A binder at this site has to cover exposed aliphatic and aromatic side chains while also satisfying the charged residues and loop backbone groups that lie among them. Burying greasy surface is generally favorable, but burying a polar group without a partner carries a cost. The target is an alpha/beta hydrolase domain-containing protein from Actinomycetes, and the binder is a 72-residue minibinder with two helices. All structures and binding outcomes here are computed predictions, not measurements.

Target sequence: MDSTRLTADLQNQRSVTVNAAKTTSPVVEVAGPIPVTAESGKPFGGAESPVGLSEPPVSDLLRDHDYVEEEFFVSGAVDGRPYTTSLLIRRPTDAARFSGLVALEPVHVQGALALWQTCHPAILMGGHIWVTVGSQLAAVEGPIKVSNPGRYASLHVPSAPASEESFAALLEWQQSDDANPPRSLFAIDAISNEIMTQVGVLLKAGSNDGPLPGFTVEHLIMGGASQTGMATLNYINAAHAHARLLDEKPVYDGFLPMATPGWAPVTGGDAAVVHVFTEGDLVLFGAIGPGGNTAARPDNDTADDRYR

Starting binder: QLTEKQKEIIEEQNILMDLEFEIGEALIENKRNPDASPEEQEEIKKLIKEFLKRSKPFNELIEEYIEEEEEQ

A model of the two together, with the target as the first chain:
């Protein structure tokens, strides 16, 4: 990484986000875009429509909306344990069409990209950037590598085994006055949560050496459905309070947990949360960006609206 | 297509994740409820014991799988 370019990028980003990235996260190294050739093959989660009777292939959707797909490999460390994983991006070709909103989803452990599948009409029409990250060990070692073993041979995510000590800390926290839990309520997800934080910081930094050169990221949301809806809720409850930029602003500005059981309230949050239980709640995804004509209002930062 | 070992890893991770969510939900509910009983605390500890018992063979499965992939 060229230190001169990094310094210029800090000045262009109002100097607040890059310092947080360098302080709270190990250096995240970015490789790519990874070529799509006959030998390297396609990224996972590419065009999927087998017949196109009801939905065109992803490649047709991207072409028709003047979008491109690029894949990067990102490398960093969590508690000194290295990882390298996939970052797949679908973005407007022209930065002038970019809304300033990035929607990020972890790859589902079974390989689904449910945020794209549910929300791509709003993403494409709104000029939003969509990103997915191989933050979960089982997603990387299973569906991602299976889709293209040669392309993904170098990917790895460490395992973080649960311990009696980590649960003892949670039991102690439960009896304390501290409203914020330890870094993770879930020992298995601690690695995944930190990877999502480090990628979020990377995307907000907007470095010309990063995966989104020339794009200014104003808002970052995390979303998912079913298993990744639960992963999103876990991030909200355990990681979000600790995921801070140097200016103390949150890394993620909003969350879209979808098609997951109703459960634990959001605590201490300073980000908008839309929990989608029904079709009506999907309309709010389009309103998170600028200029929605319906309730594009921040929710309160408490869980007063948690159940019907 | 996924191998049998990959399917086992995904299935077991889902089970452990569901159990972890149950523990987290109970912890949060008890912290918010000043009338939480000793019985509810014992239920959480029981869930934690089940999680730890189940997670050990899962971690061994993961380590074995990763090592086999590196040998290829």
């Amino acid at each position: 990484m060229d230190s001169t370019r990094l310094t210029a990028d800090l000045q262009n980003q109002r100097s607040v986000t890059v310092n947080a990235a360098k302080t709270t996260s190990p250096v995240v190294e970015v490789a790519g875009p990874i070529p799509v050739t006959a030998e390297s093959g396609k990224p996972f989660g590419g065009a999927e429509s087998p017949v196109g009777l009801s939905e065109p292939p992803v490649s047709d959707l991207l072409r028709d909306h003047d979008y491109v797909e690029e894949e990067f490999f990102v490398s960093g460390a969590v508690d000194g344990r290295p990882y390298t994983t996939s970052l797949l991006i679908r973005r407007p070709t022209d930065a002038a069409r970019f809304s300033g909103l990035v929607a990020l989803e972890p790859v589902h452990v079974q390989g689904a990209l449910a945020l794209w599948q549910t929300c791509h009409p709003a993403i494409l029409m709104g000029g939003h950037i969509w990103v997915t990250v191989g933050s979960q060990l089982a997603a990387v070692e299973g569906p991602i590598k299976v889709s293209n073993p040669g392309r993904y041979a170098s990917l790895h995510v460490p395992s973080a085994p649960a311990s009696e000590e980590s649960f003892a800390a949670l039991l102690e926290w439960q009896q304390s006055d501290d409203a914020n839990p330890p870094r993770s309520l879930f020992a298995i997800d601690a690695i995944s949560n930190e990877i999502m934080t480090q990628v979020g910081v990377l995307l907000k930094a907007g470095s010309n050496d990063g995966p989104l050169p020339g794009f200014t990221v104003e808002h970052l949301i995390m979303g998912g459905a079913s298993q990744t809806g639960m992963a999103t809720l876990n991030y909200i409850n355990a990681a979000h309070a600790h995921a801070r930029l140097l200016d103390e602003k949150p890394v993620y500005d909003g969350f879209l947990p979808m098609a997951t059981p109703g459960w634990a309230p959001v605590t201490g949050g300073d980000a908008a949360v839309v929990h989608v239980f029904t079709e009506g709640d999907l309309v709010l995804f389009g309103a998170i960006g600028p200029g929605g004509n319906t309730a594009a209002r921040p929710d309160n930062d408490t869980a007063d609206d948690r159940y019907r | 297509q996924l191998t049998e070992k990959q399917k086992e890893i995904i299935e077991e991770q889902n089970i452990l994740m569901d159990l972890e969510f149950e523990i987290g939900e109970a912890l949060i509910e008890n912290k918010r409820n000043p009338d939480a009983s000793p019985e509810e605390q014992e239920e959480i500890k029981k869930l934690i014991k089940e999680f730890l018992k189940r997670s050990k063979p899962f971690n061994e499965l993961i380590e074995e799988y990763i090592e086999e992939e590196e040998e290829q």

Each variant is built from and compared with the parent, the best design so far. Substitutions are always in the binder.

## Variant 1: R32D+F51L

R32, on helix 1, rests against target P265, while F51, on helix 2, sits among target A162, F167 and I188. The pair gives a predicted loss and is dropped. The variant cannot be placed reliably on the target. Removing the aromatic ring may loosen a hydrophobic cluster, but the charge reversal could also be responsible.

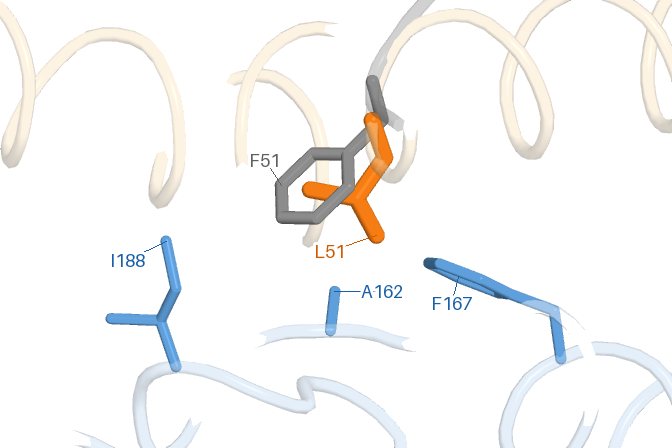
F51L overlaid on the parent's pose, with the old side chain gray, the new one orange and target A162, F167 and I188 blue. These views use one predicted model apiece and draw its polar contacts as dashes; some don't hold up in repeat predictions, and the text doesn't count them.

## Variant 2: K31I+F51I

Binder K31 hydrogen-bonds to the backbone of target W173, S176 and D178, and F51 occupies the patch around target F167. A predicted loss follows, and the parent stands. No dependable binding mode emerges. Isoleucine can neither donate lysine's hydrogen bonds nor match phenylalanine's shape, so either substitution might be costly.

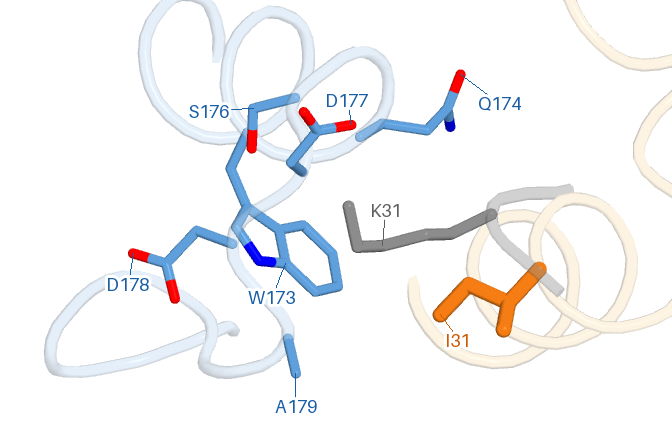
K31I superimposed on the parent's pose, near target W173, Q174, S176 and D178.

## Variant 3: L27V

L27, on helix 1, touches target L170 and Q174. Shortening it brings a predicted gain, and L27V is carried forward. Valine keeps both partners, adds target W173 and forms a hydrogen bond from its backbone to Q174. Binder I28 also reaches W173, while R32 leaves target P265. The smaller side chain probably lets the helix settle closer.

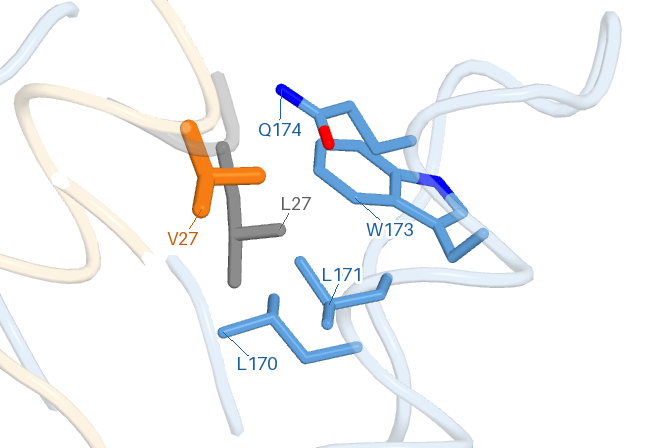
L27V beside target L170, L171, W173 and Q174.

## Variant 4: E20P

In the middle of helix 1, E20 lies against target F186 and I188, close to the like charge of D189. The outcome is a predicted loss, so glutamate stays. The binder's placement becomes uncertain. Proline lacks the amide hydrogen a helix needs, and the resulting distortion likely outweighs any relief from repulsion.

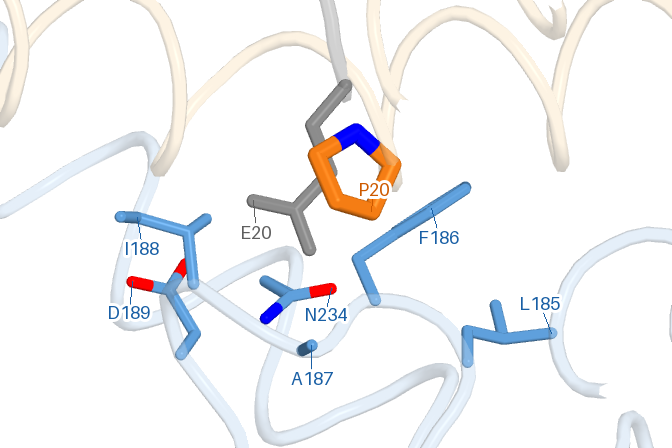
E20P overlaid on the parent's pose, with target F186, A187, I188 and D189.

## Variant 5: I48V+I66V

Both positions are on helix 2, where I48 contacts target F167 and L171, and I66 has no consistent partner. Trimming them produces a predicted loss, and neither is kept. V48 still meets target F167 but no longer reaches L171, and V66 remains unengaged. The missing contact is a plausible cause, though valine's modest helix propensity could matter at either position.

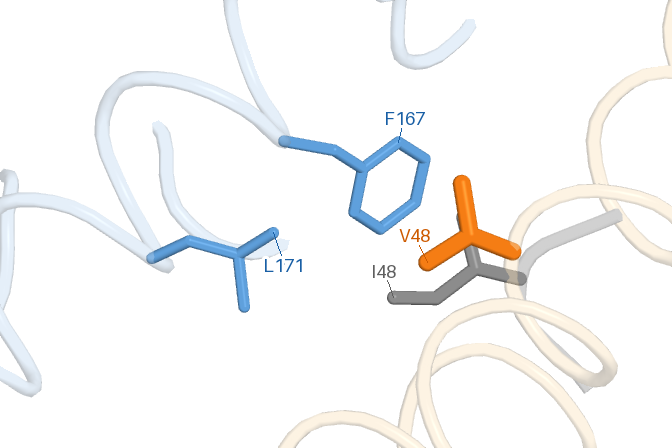
I48V next to target F167 and L171.

## Variant 6: I62Y+E69S

Toward the end of helix 2, I62 touches target L137, and E69 sits near the similarly charged target E141. This variant shows a large predicted gain and becomes the parent. Y62 spreads across target L137, E141, V157, P158 and S159, hydrogen-bonding to E141 and the V157 backbone. S69 makes no lasting contact.

The binder shifts, bringing its I10 onto target E141 and G142 while its L2 and Q6 give up contacts. Tyrosine's ring and hydroxyl seem well matched to this mixed surface, but removing the repulsion at position 69 may contribute too.

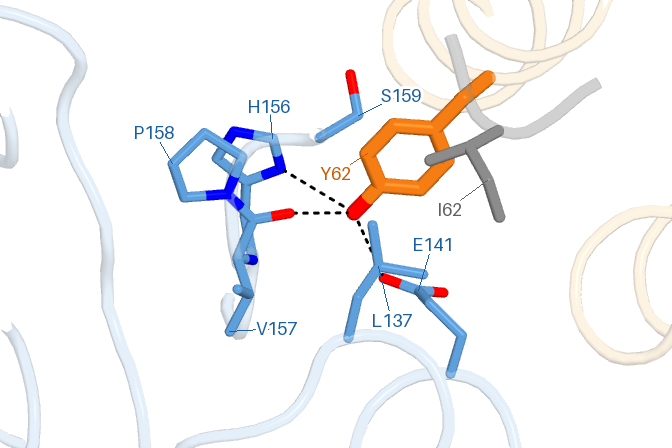
I62Y among target L137, E141, V157, P158 and S159.

## Variant 7: N14Y+L16W

On helix 1, N14 grazes target V109 and A138, and L16 only just reaches target I188. The predicted loss is large, and both substitutions are discarded. There is no trustworthy pose to inspect. These lightly touching positions may simply lack room for one or both rings.

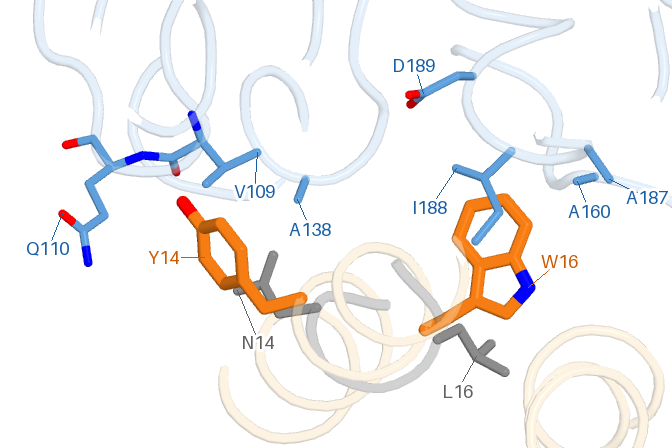
N14Y+L16W laid over the parent's pose, near target V109, A138 and I188.

## Variant 8: E25I

Binder E25 makes marginal contact with target W263. Predicted binding is essentially unchanged, and the parent is retained. I25 does settle against the tryptophan, so an added hydrophobic contact is apparently not enough here.

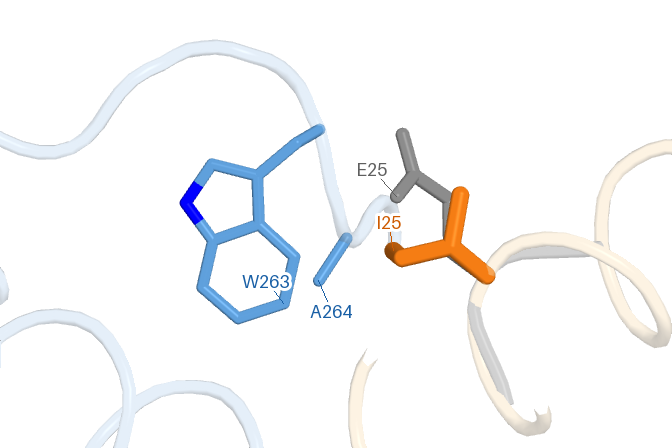
E25I alongside target W263 and A264.

## Variant 9: S55D+N59H

These helix 2 residues face a target loop: S55 brushes its A162, while N59 hydrogen-bonds to its S159 and the backbone of A160. Together the substitutions yield a predicted gain and are adopted. D55 meets target P161 and hydrogen-bonds to the A162 backbone. H59 bonds to both the side chain and backbone of target S159 and leans on P161.

The pose moves again. Binder Q13 gains a hydrogen bond to the target A138 backbone and E20 forms a salt bridge with target R183, while I10 loses its recent packing. Better pairing with the loop probably helps, although the two contributions cannot be separated.

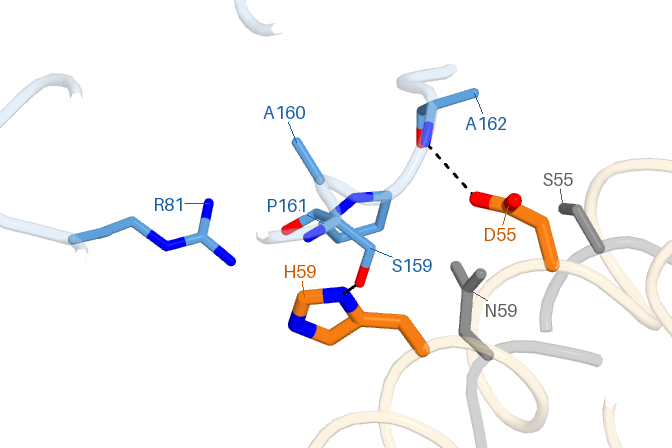
S55D+N59H with target S159, A160, P161 and A162.

## Variant 10: F21D+Y62T

Binder F21 lies against target F186 and Q227, and Y62 holds its hydrogen bonds to target E141 and V157. Replacing both rings causes a large predicted loss, leaving the parent in place. D21 only skims target F186 and M230. T62 keeps target L137 and bonds to S159, but forfeits both tyrosine hydrogen bonds. The binder shifts and its E20 salt bridge disappears. Lost aromatic packing and a charge beside nonpolar residues are both likely penalties.

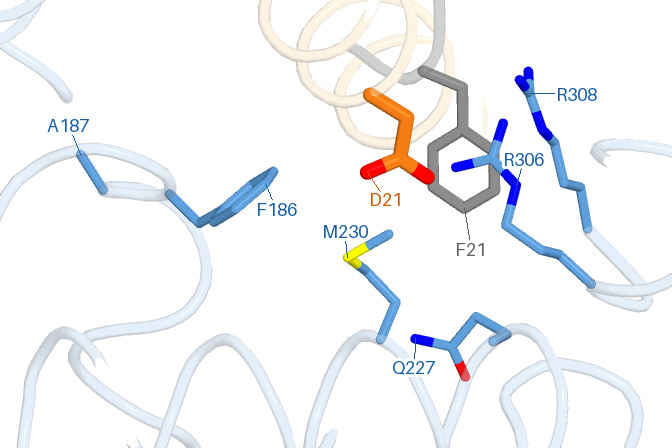
F21D near target F186, Q227 and M230.

## Variant 11: M17L+I28F

Along helix 1, M17 contacts target V109 and A187, while I28 nestles among target L185, F186, G262 and W263. The result is a predicted gain, and both substitutions enter the parent. L17 touches target V109 and A138, F28 only grazes target W263, and binder Y65 loses a hydrogen bond to target E141. These contacts do not explain the improvement.

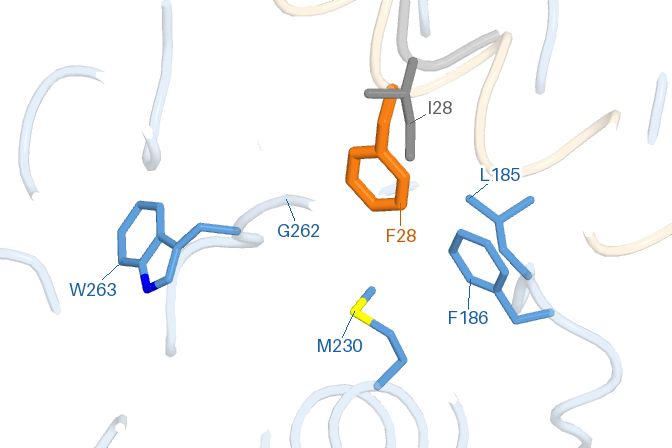
I28F with target L185, F186, G262 and W263.

## Variant 12: E20L+N30R

Binder E20 now hydrogen-bonds to the backbone of target A187, and N30 to target Q174. This pair registers a predicted loss and is set aside. L20 contacts target F167 and F186, R30 lies against target Q174, and binder F28 picks up target W173. Both hydrogen bonds are gone, and the added packing seemingly fails to compensate.

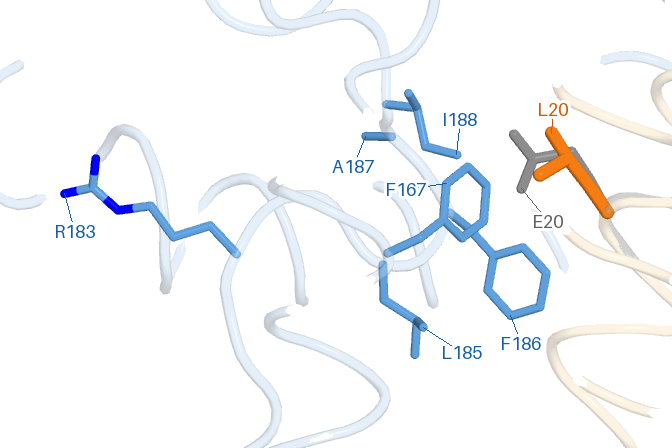
E20L amid target F167, R183, F186 and A187.

## Variant 13: I10L+E20L

Binder I10 lightly touches target E141 and V146, and E20 has its bond to target A187. The parent is kept, as the variant shows a predicted loss. L10 meets target V146 and L20 meets target F167, but binder F21 and K45 lose target F186 and L171, respectively. Two losses sharing E20L suggest that glutamate's hydrogen bond matters, though E20L is never tested alone.

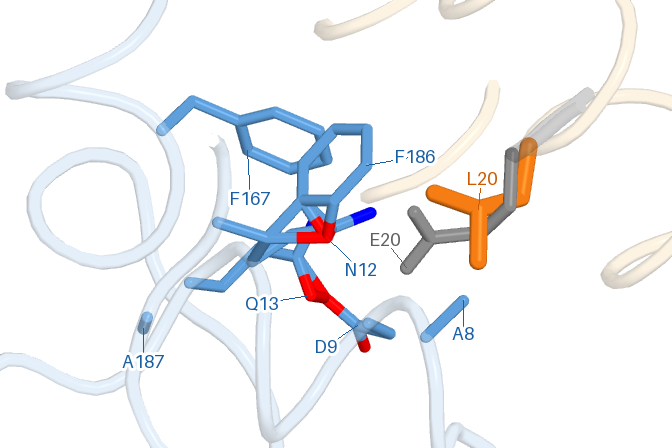
E20L beside target F167, F186 and A187.

## Variant 14: Q13I+I66R

Binder Q13 hydrogen-bonds to the backbone of target A138, and I66 now rests on target H156. A large predicted loss rules the pair out. The complex has no reliable arrangement. Isoleucine cannot replace glutamine's hydrogen bond, and arginine puts charge at a packing contact, so either could be at fault.

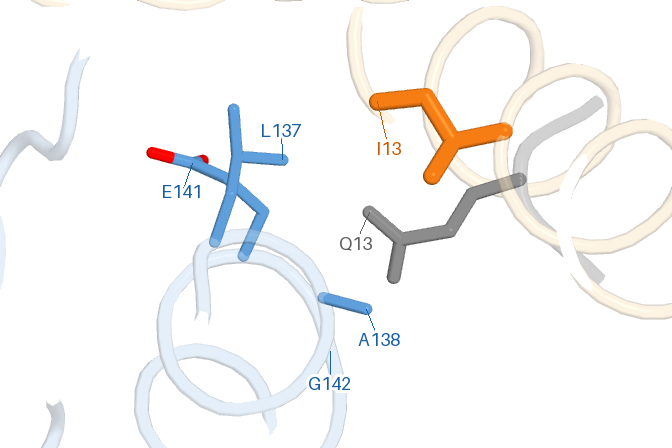
Q13I superimposed on the parent's pose, near target L137, A138, E141 and G142.

## The resulting design

The best design is variant 11, which carries L27V+I62Y+E69S+S55D+N59H+M17L+I28F. It shows a large predicted gain over the start, with a confidently modelled interface.

Final binder: QLTEKQKEIIEEQNILLDLEFEIGEAVFENKRNPDASPEEQEEIKKLIKEFLKRDKPFHELYEEYIEESEEQ

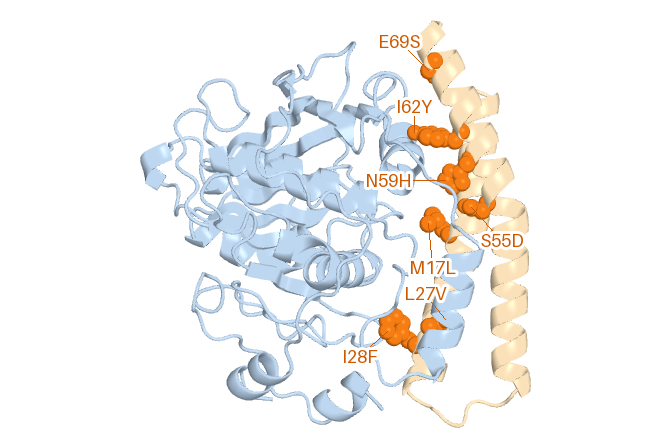
The final complex, with the target pale blue, the binder pale orange and side chains that differ from the start as orange spheres.

## What the target wants

On binder helix 2, the predictions favor side chains that both pack and hydrogen-bond: tyrosine at 62, between target L137, E141 and V157, and aspartate at 55 with histidine at 59 along the target loop from S159 to A162. A neutral residue at 69 avoids repelling target E141. Binder I48, F51 and L52 supply hydrophobic bulk around target F167. Most of this evidence comes from paired substitutions, so individual roles are inferred.

On helix 1, the clearest preference is for compact valine over leucine at 27, against target L170 and W173. The favored design also has nonpolar L17 and F21 near target V109, and keeps polar Q13, E20 and K31 bonded to the target backbone.

The predictions argue against trading those hydrogen bonds for hydrophobic contact, placing proline in the middle of helix 1, shrinking the side chains at 21, 48, 51 or 62, and putting large aromatics at 14 and 16 together.